Designing a minibinder against a DUF6447 family protein

The binder covered a helical surface of its target, a DUF6447 family protein from Thiomicrospira microaerophila, where leucine, methionine and tyrosine side chains lay among polar and positively charged ones. All structures and binding outcomes described here came from computation, and none was measured.

Target sequence: MPKEKKQQLTINGKNYDIDSLSDQAKQQLMNLQFADGEIQQLKNKIALTNMARSSYLQVLNQHLPEKTAAANKKKDVITVDGKRYCLDDFNDEGKVQVQNLQVVAQLLDRLNSELAITQTARNGYYQILELSLTKTQ

Starting binder, 71 residues: MTIKLTKEEKKKLIKEFLEDLEKNGFKSGKSDEDILIVLLLFLGFEQTGDLEIPEEDYKNFLEFRKSIKEN

Structure prediction before any mutation:
């Protein structure tokens, strides 16, 4: 049975009626809610990208070359499950998987960086909101 | 911890996710990147049979679908 009038905010174990908040506290709550929404969107995009990554790794493992890279080879090498392989030794199917994994890696780097920045902003909004709740009135 | 998605489950998930996107769209200011992410996912699902993925990624995917429907 849904509750019809429960609009509450919980901070440090204390419940506040949102309608009873000061205008300043309401503004910080809006900032916090926006950041939380953005954080969830980024986490979702990272999850989609990781699911794609899992598929490319699964296929790549089916197309691994028989030979590993020479210990002194420094360029055009990929590490899969602790073993080093030359990119040129993969068949065409393996090369496609490596290319897709490179795109995924770039996406994950960018998404994780944005997530870290957004989490930092969110923490700032939370601190300001928490302070406004302890100092009002 | 991982979960295993069968080929049949992946086909169902792809169909349902495409329907969600068609009806509700992406809510993002980076539509080109969002399209790329979705295309990479579909390419990966299409080329695999059974697929093991981390449980947290699957949970977040389901949450994403829910958020699309709620607008």
């Amino acid at each position: 049975m849904p509750k019809e009038k429960k609009q509450q905010l919980t901070i440090n174990g204390k419940n506040y009626d949102i309608d009873s908040l000061s205008d300043q506290a309401k503004q910080q709550l809006m900032n916090l809610q926006f950041a939380d929404g953005e954080i969830q969107q980024l986490k979702n995009k990272i999850a989609l990208t990781n699911m794609a990554r899992s598929s490319y790794l699964q296929v790549l493992n089916q197309h691994l070359p028989e030979k590993t890279a020479a210990a002194n080879k420094k360029k055009d090498v990929i590490t899969v499950d602790g073993k080093r392989y030359c990119l040129d030794d993969f068949n065409d199917e393996g090369k496609v998987q490596v290319q897709n994994l490179q795109v995924v890696a770039q996406l994950l780097d960018r998404l994780n960086s944005e997530l870290a920045i957004t989490q930092t902003a969110r923490n700032g909004y939370y601190q300001i909101l928490e302070l406004s709740l302890t100092k009002t009135q | 911890m991982t979960i295993k998605l069968t080929k049949e489950e992946k086909k169902k998930l792809i169909k349902e996710f495409l329907e969600d996107l068609e009806k509700n769209g992406f809510k993002s200011g980076k539509s080109d990147e969002d399209i790329l992410i979705v295309l990479l996912l579909f390419l990966g699902f299409e080329q695999t049979g059974d697929l093991e993925i981390p449980e947290e990624d699957y949970k977040n995917f389901l949450e994403f679908r829910k958020s699309i429907k709620e607008n």

Each design introduced substitutions into the parent sequence, meaning the best binder up to that point. Substitutions always refer to binder residues.

1. The E33->R, E52->F variant was predicted to bind far less tightly than the parent sequence. In helix 2, binder E33 had rested against target L107 and formed a salt bridge with R110, while binder E52 had only grazed the target. The variant could not be placed reliably. Arginine facing arginine plausibly turned attraction into repulsion, though neither substitution was tested alone. Both were dropped.

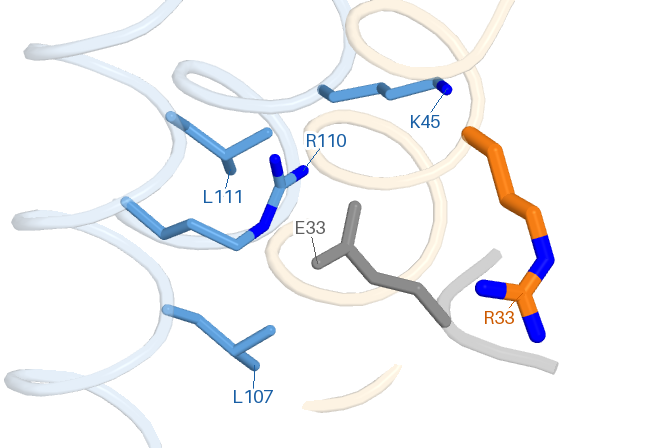
E33->R laid onto the parent's pose, with the old side chain gray, the new one orange, and target K45, L107, R110 and L111 blue. In every panel, a dashed line is a polar contact in that particular model; the description keeps to bonds found in a majority of the models.

2. Variant T48->A, E63->N was predicted to be affinity-enhancing and became the parent sequence. In the binder's loop, alanine lay against target S55 as threonine had. In helix 3, N63 brushed target Q40 and N44, where glutamate had made no lasting contact. Hydrogen bonds appeared from the binder's G49 backbone to target Q58 and from binder N60 to target Q40. These may have outweighed the packing that binder Q47 lost against target Y56 and V59.

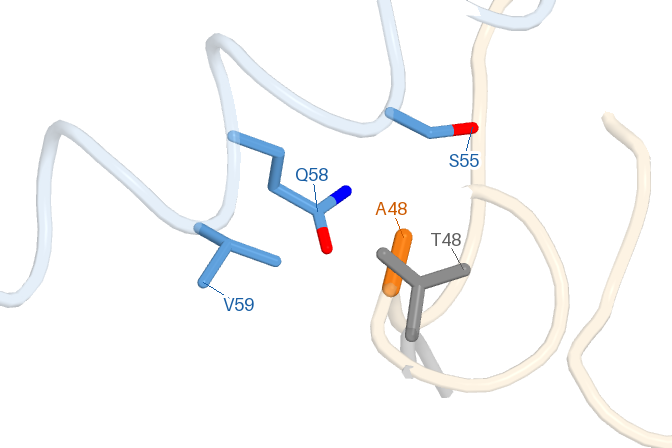
T48->A with target S55, Q58 and V59.

3. With L41->V and G49->S, modelled binding dropped steeply, and the design was discarded. Binder L41, in helix 2, had packed against target L48 and M51, and the loop backbone at G49 had bonded to target Q58. No dependable pose emerged. Valine's beta-branching suits helices poorly, and serine restricts a backbone more than glycine does, so either could have been responsible.

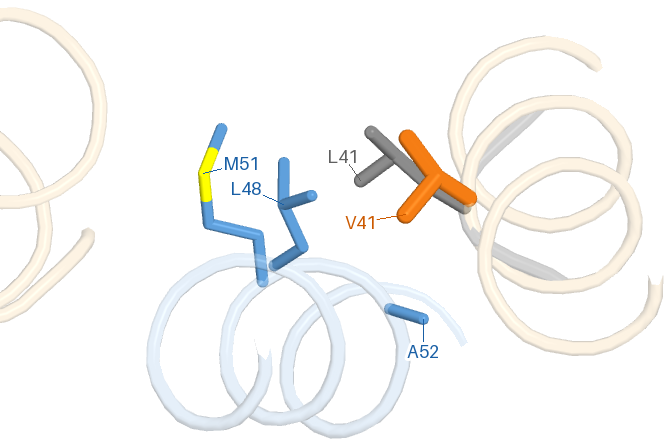
L41->V with target L48, M51 and A52.

4. The L41->I, I53->L variant was expected to bind much less tightly and was not kept. Both original side chains had touched target M51, binder I53 doing so from strand 2, and the variant's placement was uncertain. A second setback with a beta-branched residue at binder position 41 suggested that shape mattered as well as hydrophobicity.

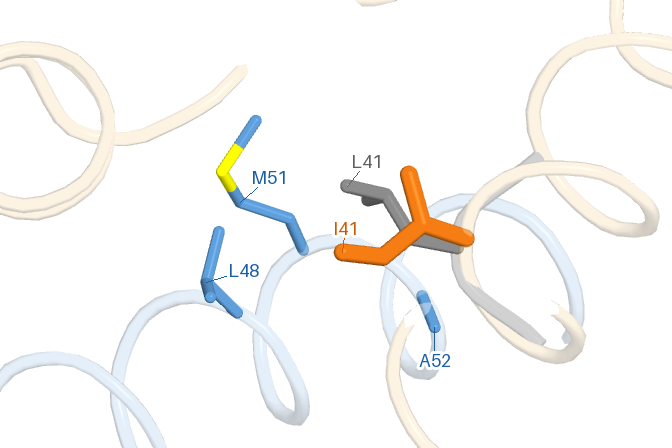
L41->I beside target L48, M51 and A52.

5. Variant L40->W, G44->Y was computed to be strongly affinity-lowering and was rejected. In helix 2, binder L40 had held target Y56 through packing and a backbone hydrogen bond, while binder G44 had skimmed target S55 and Y56. No convincing complex resulted, perhaps because two large rings could not fit where the helices approached closely.

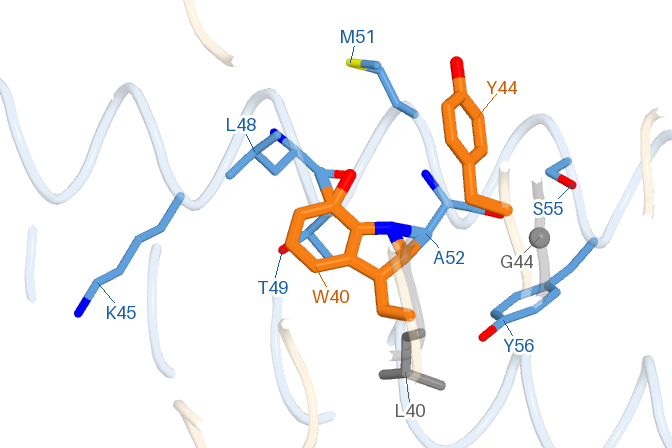
L40->W and G44->Y with target residues including A52, S55 and Y56.

6. With E33->M and F64->L, predicted binding fell, so the parent sequence stood. Binder M33 touched target L107 and L111 but could not keep glutamate's salt bridge to R110. In helix 3, L64 still met target N44 and L48, although binder I37 and L41 lost some packing. The missing charge, the smaller side chain at position 64, or both may have cost affinity.

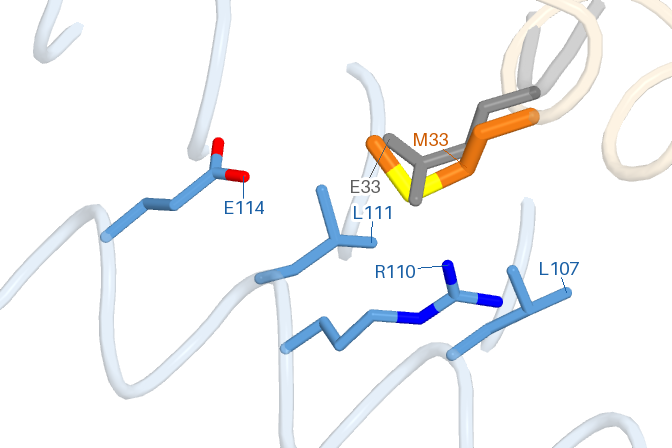
E33->M with target L107, R110, L111 and E114.

7. The L39->Q, L43->N variant was predicted to bind more tightly and became the parent sequence. In helix 2, binder L43 had scarcely reached target Y56, whereas N43 formed a hydrogen bond with it. Binder position 39 made no lasting contact before or after. Tyrosine offers a polar hydroxyl as well as a ring, so the new bond was a plausible explanation, though Q39 may have contributed indirectly.

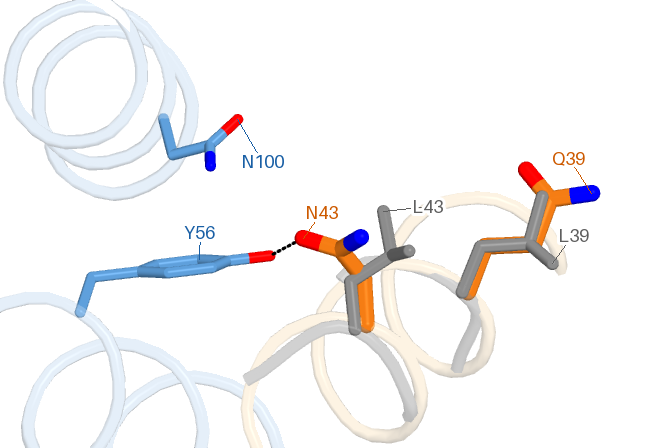
L43->N and L39->Q with target Y56 and N100.

8. Variant E9->D, L51->I was modelled as affinity-preserving and was not adopted. Binder position 9, in helix 1, stayed out of the interface. In strand 2, L51 had lain against target S55 and Q58, and isoleucine kept only Q58. That glutamine gained packing from binder A48 but lost its bond to the binder's D50 backbone, possibly an even exchange.

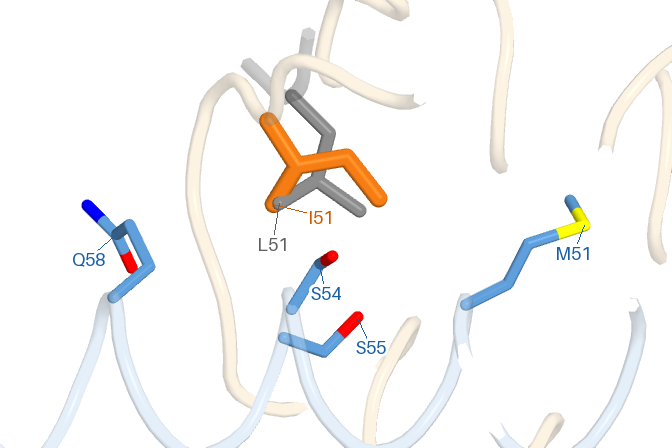
L51->I with target M51, S54, S55 and Q58.

9. With D20->E and L51->I, computed binding held steady, leaving the parent sequence unchanged. Neither acid at binder position 20, in helix 1, engaged the target. The same rearrangement occurred around target Q58, supporting the inference that this site tolerated isoleucine without benefiting from it.

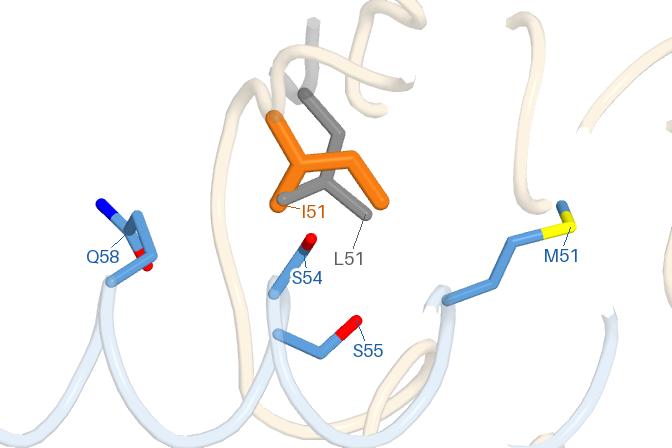
L51->I beside target M51, S54, S55 and Q58.

10. The L41->F, F61->V variant was predicted to bind about as tightly as the parent sequence, which was retained. Binder F41 kept leucine's contacts with target L48 and M51. In helix 3, V61 met those same residues, as phenylalanine had, and added target A47. Position 41 thus appeared to accept a larger hydrophobe without beta-branching, though the smaller V61 may have made room.

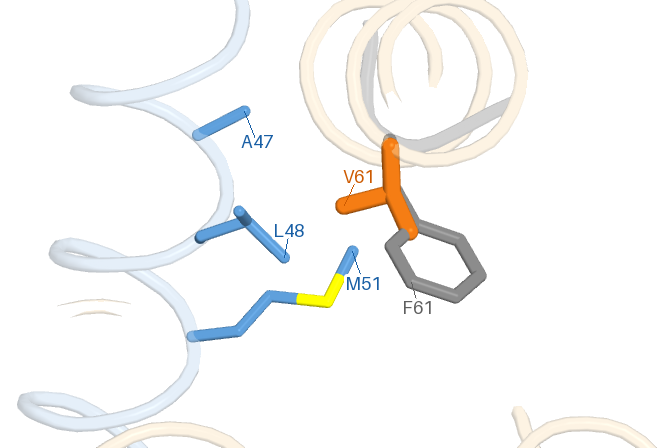
F61->V with target A47, L48 and M51.

11. Variant D57->Y, F61->W was expected to preserve affinity and was not carried forward. In helix 3, Y57 kept aspartate's contact with target A47, reached M51 and hydrogen-bonded to N50. Binder W61 retained target L48 but lost M51, and binder F17 and L36 lost their packing. Gains from the larger rings and new polar contacts elsewhere seemed to be offset by these losses.

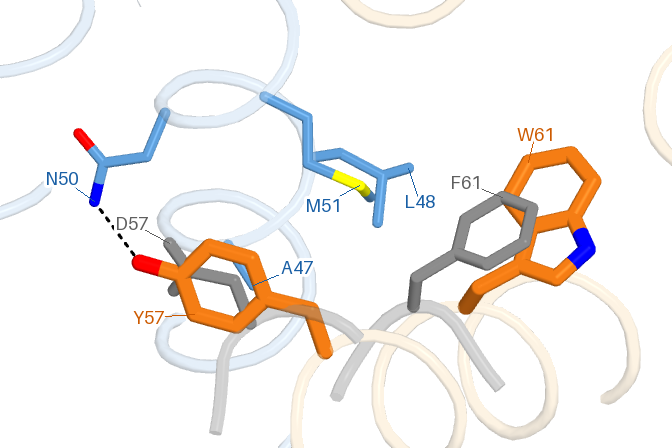
D57->Y and F61->W with target A47, L48, N50 and M51.

12. With G44->A and Q47->A, modelled binding fell sharply, and both were discarded. Binder A44 packed against target A52 and Y56, making more contact than glycine had. However, shortening Q47 in helix 2 removed its hydrogen bond to target Q97, and binder G49 and L51 lost their hold on target Q58. The added packing apparently could not replace those interactions.

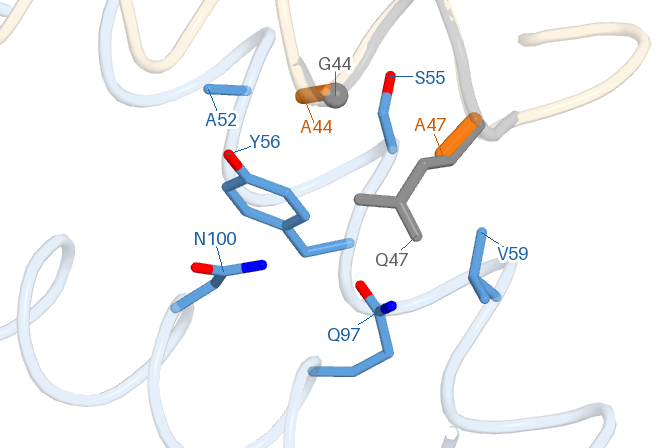
G44->A and Q47->A with target residues including A52, Y56, V59 and Q97.

13. The L18->K, I53->V variant was computed to bind about as tightly as the parent sequence and was set aside. Binder position 18, in helix 1, had no stable contact in either form. Binder V53 still reached target M51, although binder L51 slipped from target Q58. A smaller branched hydrophobe seemed sufficient here.

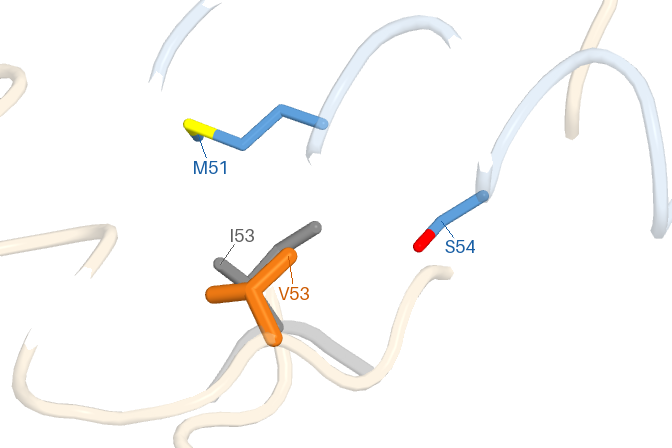
I53->V with target M51 and S54.

14. Variant Q47->V, F64->Q was predicted to lower affinity greatly and was rejected. Binder V47 packed against target Y56 and V59 but lacked the hydrogen bond to Q97. Binder Q64 touched target K43 instead of N44 and L48, and the binder's G49 backbone again released target Q58. Removing a polar partner at one site and hydrophobic cover at another could each have hurt.

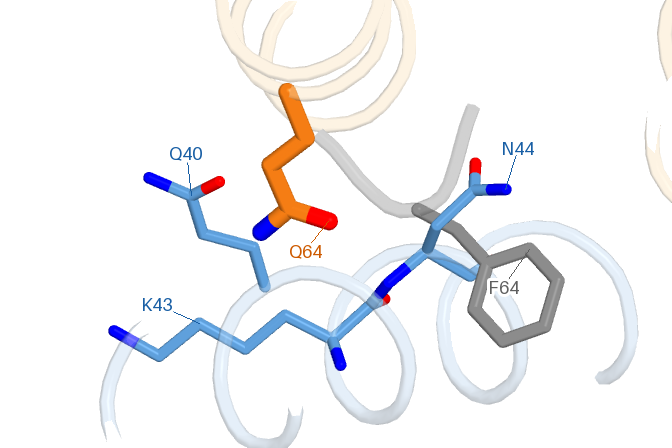
F64->Q, with the old binder laid onto the new pose, near target Q40, K43 and N44.

15. With G44->S and L51->N, predicted binding stayed level, and the parent sequence remained. Binder S44 settled against target A52 and Y56, while binder N51 traded leucine's packing for a hydrogen bond to target S55. Tolerance of a small side chain at position 44 suggested that design 12 had suffered mainly from losing binder Q47.

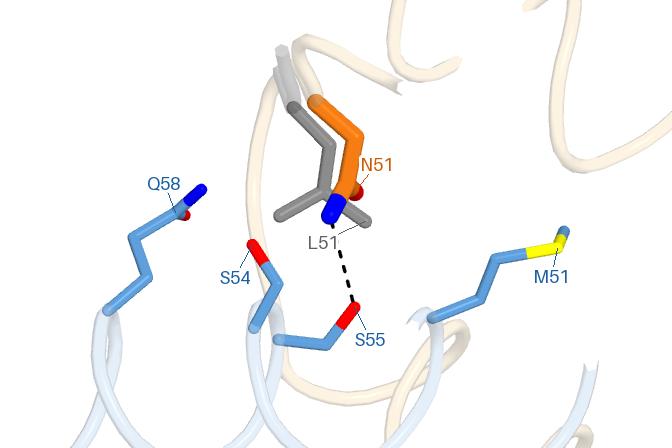
L51->N with target M51, S54, S55 and Q58.

16. The L36->F, F64->L variant was expected to bind far less tightly and was dropped. In helix 2, F36 touched target V103 in place of L107, and binder E33 lost its packing against target L107 and R110. Binder L64 kept target N44 and L48, but binder L41 lost target L48, as in design 6. The ring at position 36 may have unsettled its neighbours, compounding any cost of shrinking F64.

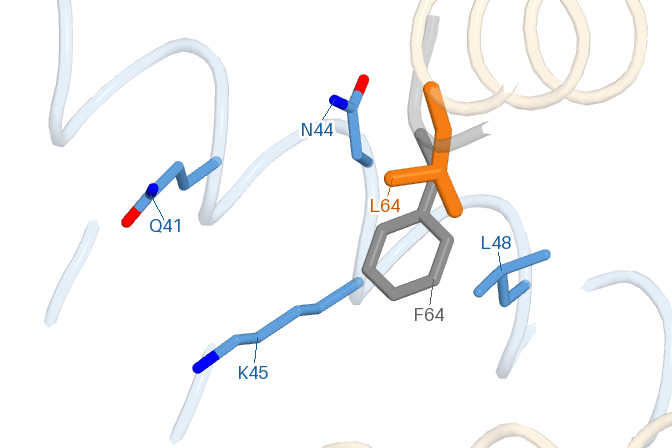
F64->L with target Q41, N44, K45 and L48.

Design 7 was the best overall, carrying L39->Q, L43->N, T48->A and E63->N. It was predicted to bind far better than the starting binder, and its interface was modelled with confidence.

Final sequence: MTIKLTKEEKKKLIKEFLEDLEKNGFKSGKSDEDILIVQLLFNGFEQAGDLEIPEEDYKNFLNFRKSIKEN

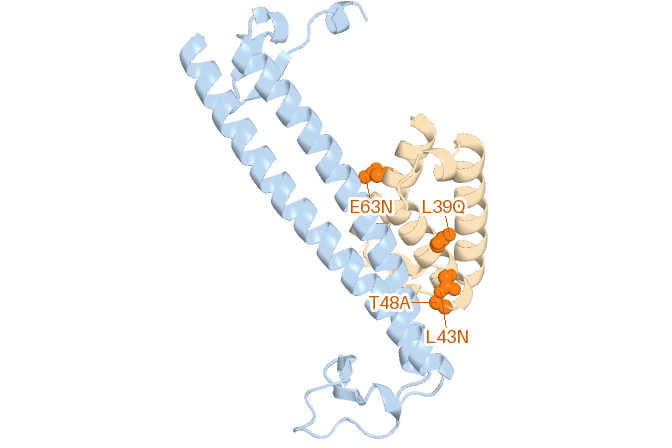
The final complex, with the target pale blue, the binder pale orange and side chains that differ from the start as orange spheres.

The predictions favored hydrophobic cover over target L48 and M51, supplied by binder F17, I37, L41, F45, I53, F61 and F64, with binder L36 and I37 against target L107 and binder L40 against target Y56. Around this core they favored polar partners: acidic E33 and D34 for target R110 and K45, and the amides of N43, Q47 and N60 for target Y56, Q97 and Q40, respectively. The preferred binder loop had a small A48 and offered its G49 and D50 backbone to target Q58. Binder positions 51, 57 and 61 appeared more forgiving.

Because substitutions came in pairs, the warnings remained inferences. The predictions disfavored binders that gave up the acid at 33, the glutamine at 47 or the phenylalanine at 64, placed a beta-branched residue at 41, or introduced large rings at 36 or at 40 and 44 together.